Side-chain swaps in an antibody Fv against a DUF4325 domain-containing protein

Target, a DUF4325 domain-containing protein from the Patescibacteria group: MTIQISKYGSLLVSRPAGHDAYLSAKAYLLNDSLDKIELDFSGVEVMTPSWLDEFLTPLKKEYGNKVELKFIENPTVQASLATISASEGK

Starting Fv, numbered sequentially along each chain: VH: QVQLQQWGAGLLKPSETLSLTCAVYGGSISSFDWSWIRQPPGKGLEWIGEIDGGGSTNYNPSLKSRVTMSVDTSKNQFSLKVSSVTAADTAVYFCARQRKILYYIDVWGKGTTVTVSS VL: QSVLTQPPSASGTPGQRVSISCSGSSSLRKGQNVWWYQQLPGTAPKLLIFLFNRRPSGVPDRFSGSKSGTSASLAISGLRSEDEADYYCAARDSSLRVLVFGTGTKVTVL

Backbone model:
Amino acid sequence: MTIQISKYGSLLVSRPAGHDAYLSAKAYLLNDSLDKIELDFSGVEVMTPSWLDEFLTPLKKEYGNKVELKFIENPTVQASLATISASEGK
Amino acid sequence: QVQLQQWGAGLLKPSETLSLTCAVYGGSISSFDWSWIRQPPGKGLEWIGEIDGGGSTNYNPSLKSRVTMSVDTSKNQFSLKVSSVTAADTAVYFCARQRKILYYIDVWGKGTTVTVSS
Amino acid sequence: QSVLTQPPSASGTPGQRVSISCSGSSSLRKGQNVWWYQQLPGTAPKLLIFLFNRRPSGVPDRFSGSKSGTSASLAISGLRSEDEADYYCAARDSSLRVLVFGTGTKVTVL
Repeated sequence: MTIQISKYGSLLVSRPAGHDAYLSAKAYLLNDSLDKIELDFSGVEVMTPSWLDEFLTPLKKEYGNKVELKFIENPTVQASLATISASEGK
Repeated sequence: QVQLQQWGAGLLKPSETLSLTCAVYGGSISSFDWSWIRQPPGKGLEWIGEIDGGGSTNYNPSLKSRVTMSVDTSKNQFSLKVSSVTAADTAVYFCARQRKILYYIDVWGKGTTVTVSS
Repeated sequence: QSVLTQPPSASGTPGQRVSISCSGSSSLRKGQNVWWYQQLPGTAPKLLIFLFNRRPSGVPDRFSGSKSGTSASLAISGLRSEDEADYYCAARDSSLRVLVFGTGTKVTVL
């Protein structure tokens, strides 16, 4: 399954909005039978580490290596991913 | 800093099972993903598979039928088995730490040379 | 299976700039994360570049990465004798859920 991240907005900046997006994805899109979850970052204009941490971190905790990222060339997406990745293991 | 120490039998006959173990020092095995990569003599790198701290695995499709990876959290170790080896499995085998979010490998073991007799 | 193709060799004299290309069909799509490794003779690989052009702590800024379309490049400016090594690009093939390494480039310092 593919989740279009920009469907949650093109300006993805607050921690509460990231949490609400995760709960919405969990309620309407996600189930235990999925074998791959692709996150499509095309169409995102601005992203912050706070928004991404509330969405991606719990998703990776539940689905692990079933989560795949694509179209991550947006500079704020890259910076947000780098920030979250740098905090791994802390 | 995280360090990896690896060991296992270096000389095998065809049809035997390759078995390697990697110990993780300076960090918890639960915090990252873990990989095995091999490099045949004079050749490039081939990713074998990944395992998380909970034991969930994902293998290179070209090797999947012969590969088993496992994790032992009590010993802070992870392991590789490759069944039914042939001369084509002769390589240096590296254990590695793989980042969960961006998938890149940022810490490597020193490598174990495995030779399968012809 | 996806293949990341690199030139088998590259060379330069000390102080020169050397560039190494990495190209592929399915593994280097638009927006694909690309990273690079250095393997000194007789040693394990070491991460040089991740997330297109970011360097881990301790990697000098004379190493840089770039990507255009389905092609990526590693540049070594101010080439030094200690840069003589094998260099590999890598990427995640999300369709197959594998890591793919490039074919490797031996850099020689003349």

All structures and binding changes described here were computational predictions, not observations.

(1) Swapping R to Q at VH position 99 and L to F at VL position 51 greatly weakened predicted binding. VH Q99 hydrogen-bonded to target S85 but lost arginine's salt bridge to target E88, which also lost its bonds to the VH K100 and I101 backbone. VL F51 added contact with target L81. The loosened hold on E88 may have contributed, although neither swap was tested alone.

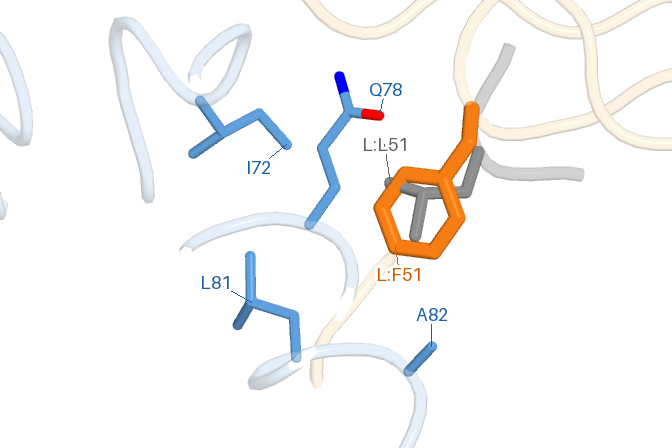
L to F at VL position 51 (old side chain gray, new orange), with target I72, Q78, L81 and A82 in blue. The close-ups each come from a single predicted structure, whose polar contacts are dashed; the text follows the consensus of the predictions, so the two can differ.

(2) Against the starting design, R to N at VH position 99 with L to H at VH position 102 was computed as strongly negative for binding. VH R99 had held target S85 and E88, and VH L102 had rested against target L81 and S85. The variant could not be placed reliably, so its contacts were unknown.

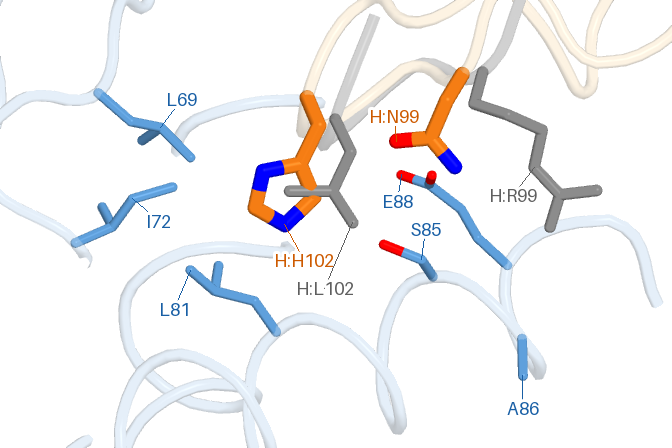
R to N at VH position 99 and L to H at 102, with target L81, S85 and E88.

(3) R to K at VH position 99 brought essentially no predicted change from the starting design. Lysine kept the bond to the target S85 backbone and lay against target E88 without a salt bridge, suggesting that either long, positive side chain suited this position. The swap was not retained.

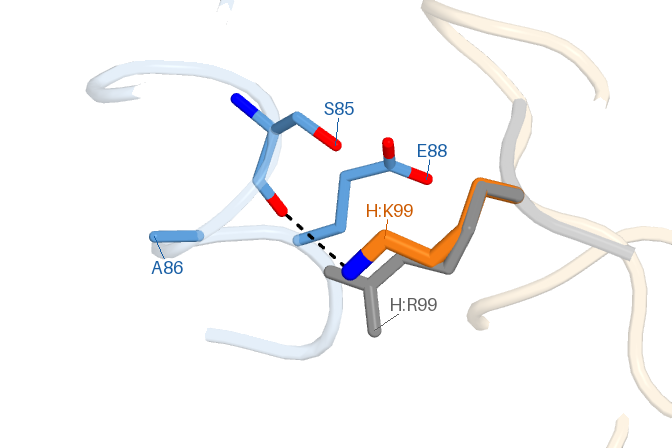
R to K at VH position 99, with target S85, A86 and E88.

(4) Were the binder to take on F to S at VH position 32 and Y to W at VH position 103, the model indicated, binding would stay about level. VH S32 gave up packing against target E88 and G89, while VH W103 exchanged a bond to the target V67 backbone for packing against target E68 and L69. These changes may have offset each other, and neither swap was kept.

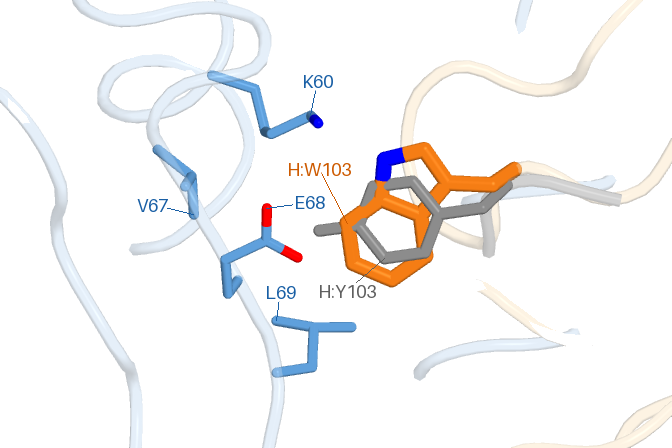
Y to W at VH position 103, with target V67, E68 and L69.

(5) Predicted binding after Q to H at VL position 32 was stronger. Neither residue touched the target consistently, so direct contacts did not explain the gain. Elsewhere, VH I101 and Y103 gained contacts with target K60, while VL R97 lost some with target N65 and E68, hinting at an indirect effect. This variant became the best design so far.

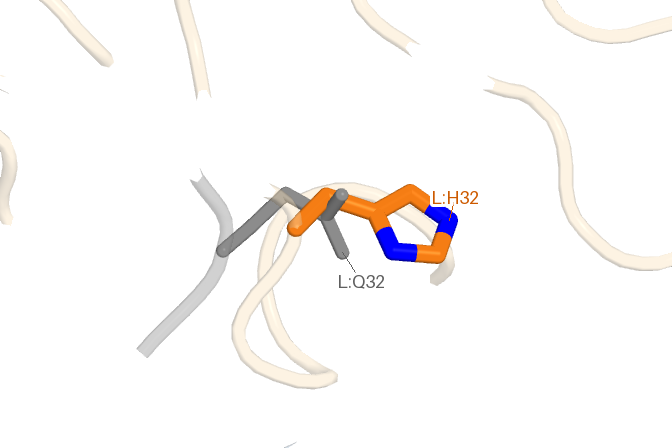
Q to H at VL position 32, with no target residue near enough to draw.

(6) Swapping L to S at VH position 102 and F to N at VL position 52 weakened modelled binding. Leucine had packed against target L81 and S85, and phenylalanine against target I72 and Q78. Their smaller, polar replacements only grazed the target, probably burying less nonpolar surface, and were dropped.

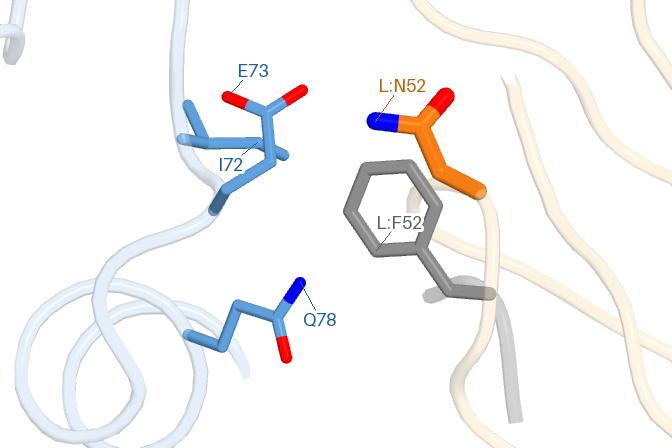
F to N at VL position 52, with target I72, E73 and Q78.

(7) Against the best design so far, D to Y at VH position 33 with R to K at VH position 99 was computed as positive for binding. VH Y33 hydrogen-bonded to the target N65 backbone, whereas the shorter aspartate had made no lasting contact. VH K99 contacted target S85 and E88 as in variant 3, where it was neutral, making tyrosine the likelier cause. Both swaps were carried forward.

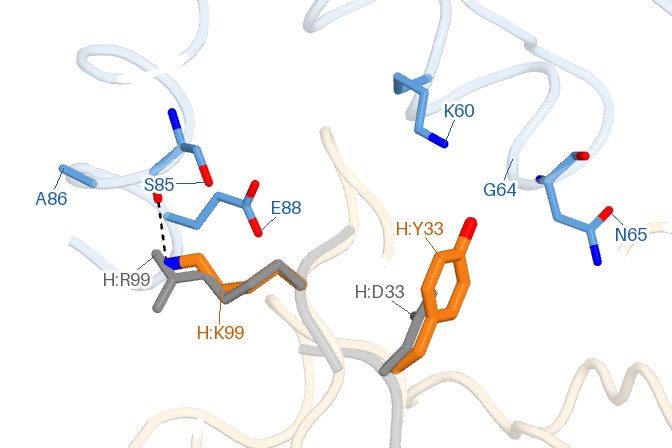
D to Y at VH position 33 and R to K at 99, with target N65, S85 and E88.

(8) S to T at VH position 31 with L to T at VH position 102 was a large predicted regression from the best design so far. VH T31 settled against target G89. VH T102 hydrogen-bonded to target S85 but lost leucine's packing on target L81, suggesting that a polar bond was a poor substitute there.

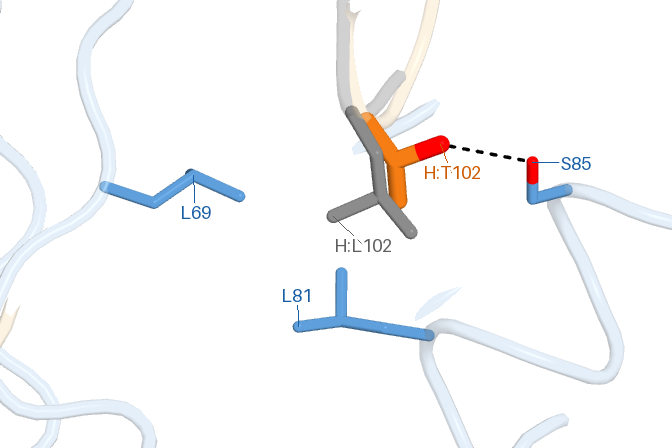
L to T at VH position 102, with target L69, L81 and S85.

(9) With Y to Q at VH position 33 and F to T at VL position 52, the expected result was a large loss of binding. VH Q33 merely brushed target N65, and VL T52 lost the ring's packing against target I72 and Q78. New bonds from VH D52 and S56 to target N65 apparently could not compensate for removing both rings.

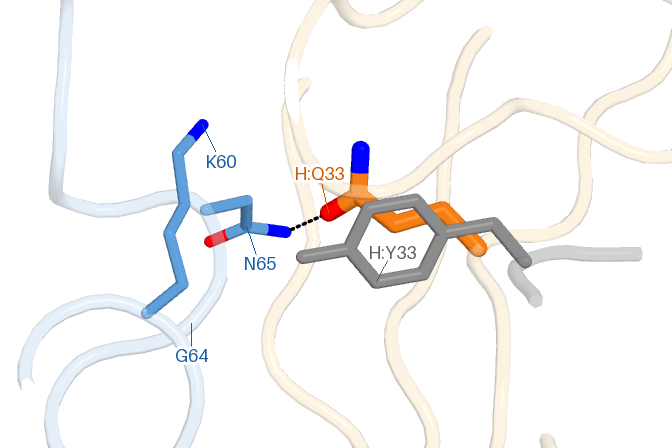
Y to Q at VH position 33, with target K60, G64 and N65.

(10) Modelled binding after Y to K at VH position 103 and K to E at VL position 30 was stronger. Despite lying near the like-charged target K60, VH K103 kept the bond to the target V67 backbone, added one to the N65 backbone and formed a salt bridge with target E68. VL E30 packed against target F71, which lysine had only skimmed, and bonded to it backbone to backbone. Either swap could have driven the gain, and both were carried forward.

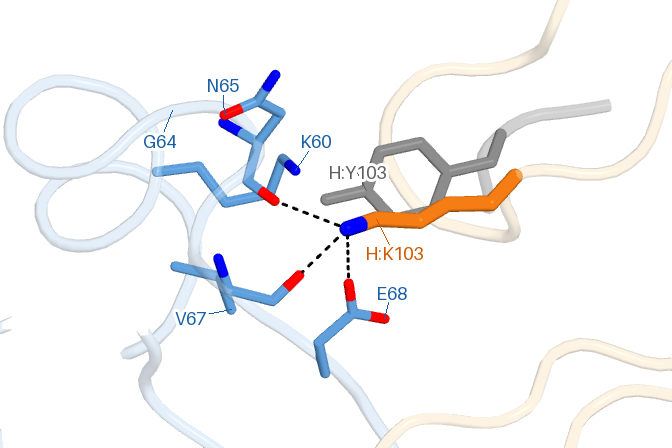
Y to K at VH position 103, with target K60, N65, V67 and E68.

(11) Swapping F to L at VL position 52 sharply weakened predicted binding. Phenylalanine had spanned target I72, E73 and Q78, whereas leucine reached only E73. The salt bridge from VH K103 to target E68 also disappeared. This single swap suggested that the site needed the broad ring and that hydrophobicity alone was insufficient.

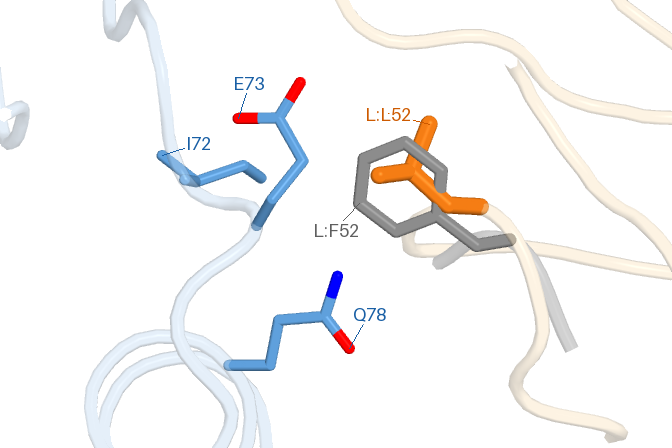
F to L at VL position 52, with target I72, E73 and Q78.

(12) Against the best design so far, F to L at VH position 32 with G to P at VL position 31 was computed as strongly negative for binding. VH L32 preserved packing against target E88 and G89. VL P31 touched target I72 but lost glycine's backbone bonds to target F71 and I72. Proline lacks an amide hydrogen and restricts the backbone, making it the more plausible cause.

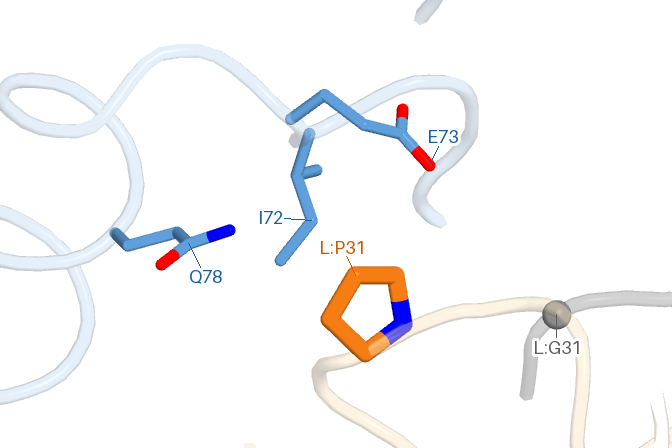
G to P at VL position 31, with target I72, E73 and Q78 and the old binder overlaid on the new pose.

(13) S to M at VH position 31 with K to Y at VH position 100 was a steep predicted step down from the best design so far. VH M31, like serine, scarcely reached target G89. VH Y100 kept its backbone bonds to target K60 and E88 and added contacts with K60. These contacts did not explain the decline, though bonds lost from VH K103 to target N65 and from VL E30 to target F71 may have mattered.

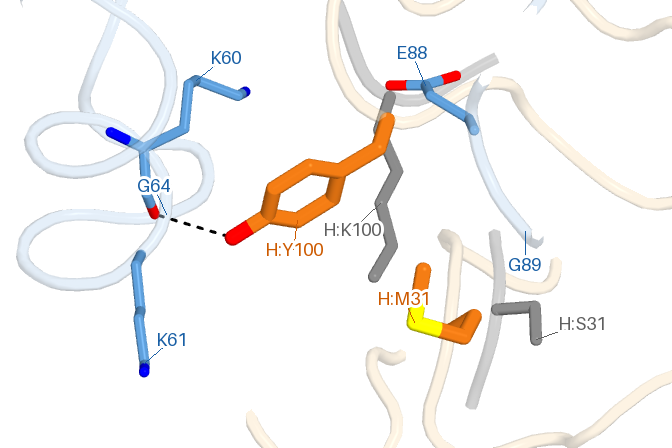
S to M at VH position 31 and K to Y at 100, with target K60, E88 and G89.

(14) Were the binder to take on L to S at VH position 102 and R to E at VL position 97, the model indicated, binding would fall greatly. VH S102 lost hold of target L81 and S85. VL R97 had engaged target D35, K36, N65 and E68, whereas glutamate only set a negative charge beside E68, probably turning attraction into repulsion.

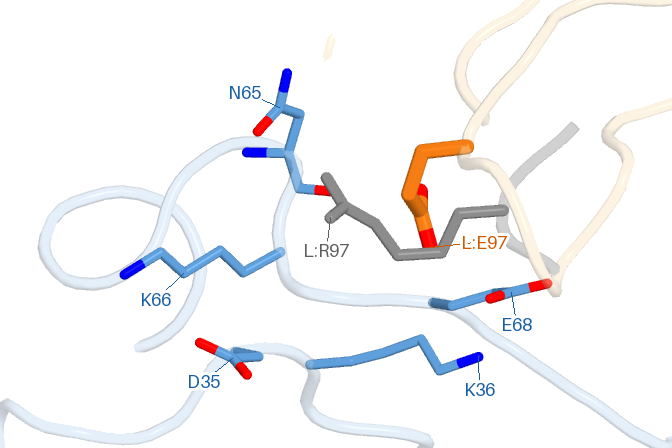
R to E at VL position 97, with target D35, K36, N65 and E68.

(15) Computed binding after E to M at VL position 30 and F to N at VL position 52 was much weaker. VL M30 still lay against target F71 but lacked the backbone bond, and VL N52 made only glancing contact with target Q78. Given variant 11, losing the ring may have been enough.

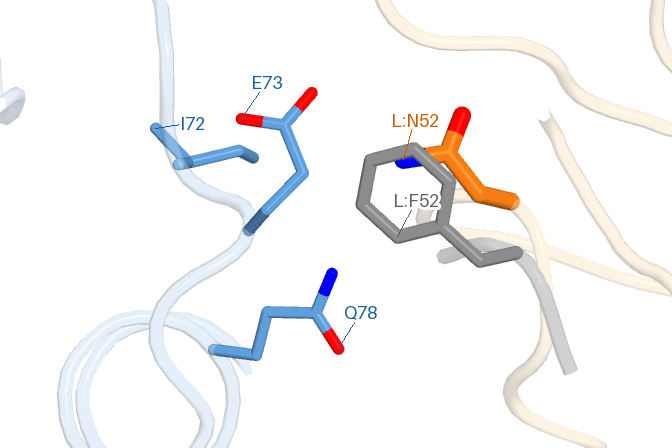
F to N at VL position 52, with target I72, E73 and Q78.

(16) Swapping F to Y at VH position 32 and R to K at VL position 92 greatly weakened predicted binding. VH Y32 kept its packing and added a bond to the target E88 backbone, while VL K92 retained the salt bridge with target E68. Neither site explained the result, although neighbouring VH Y33 lost its bonds to target K60 and N65.

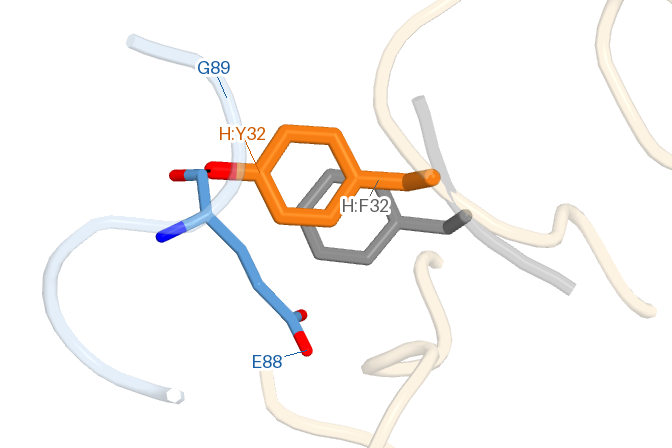
F to Y at VH position 32, with target E88 and G89.

Variant 10 was the best overall and was predicted to bind far better than the starting design. It carried VH Y33, K99 and K103 and VL E30 and H32.

Final Fv: VH: QVQLQQWGAGLLKPSETLSLTCAVYGGSISSFYWSWIRQPPGKGLEWIGEIDGGGSTNYNPSLKSRVTMSVDTSKNQFSLKVSSVTAADTAVYFCARQKKILKYIDVWGKGTTVTVSS VL: QSVLTQPPSASGTPGQRVSISCSGSSSLREGHNVWWYQQLPGTAPKLLIFLFNRRPSGVPDRFSGSKSGTSASLAISGLRSEDEADYYCAARDSSLRVLVFGTGTKVTVL

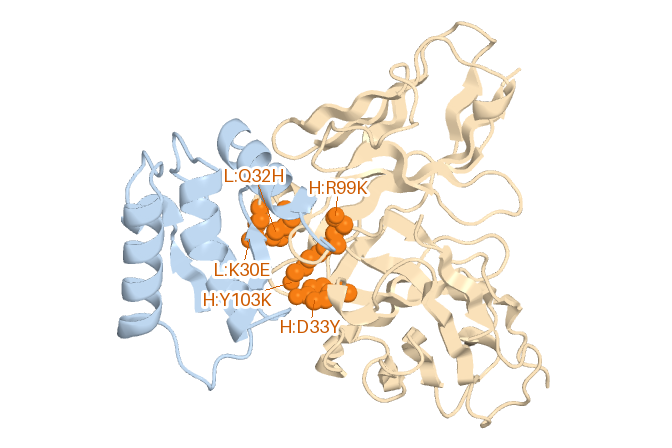
The final complex, with the target pale blue, the binder pale orange and side chains changed from the start as orange spheres.

The predictions favored positive side chains facing the target's glutamates: VH K103, VL R92 and VL R97 at target E68, and lysine or arginine at VH position 99 beside target E88. They also favored hydrogen bonds to the target backbone, from VH Y33 and K103 around target N65 and V67, and from the backbone of VL E30 and G31 at target F71 and I72. Packing was best served by an aromatic ring at VL position 52, against target I72, E73 and Q78, and probably by leucine at VH position 102, against target L81. VL H32, which touched target K70 in the final model, helped for reasons that remained unclear.

The predictions disfavored replacing VL F52, even with leucine. On the less certain evidence of paired swaps, they also disfavored polar residues at VH position 102, neutral amides at VH position 99, proline at VL position 31 and a negative charge at VL position 97.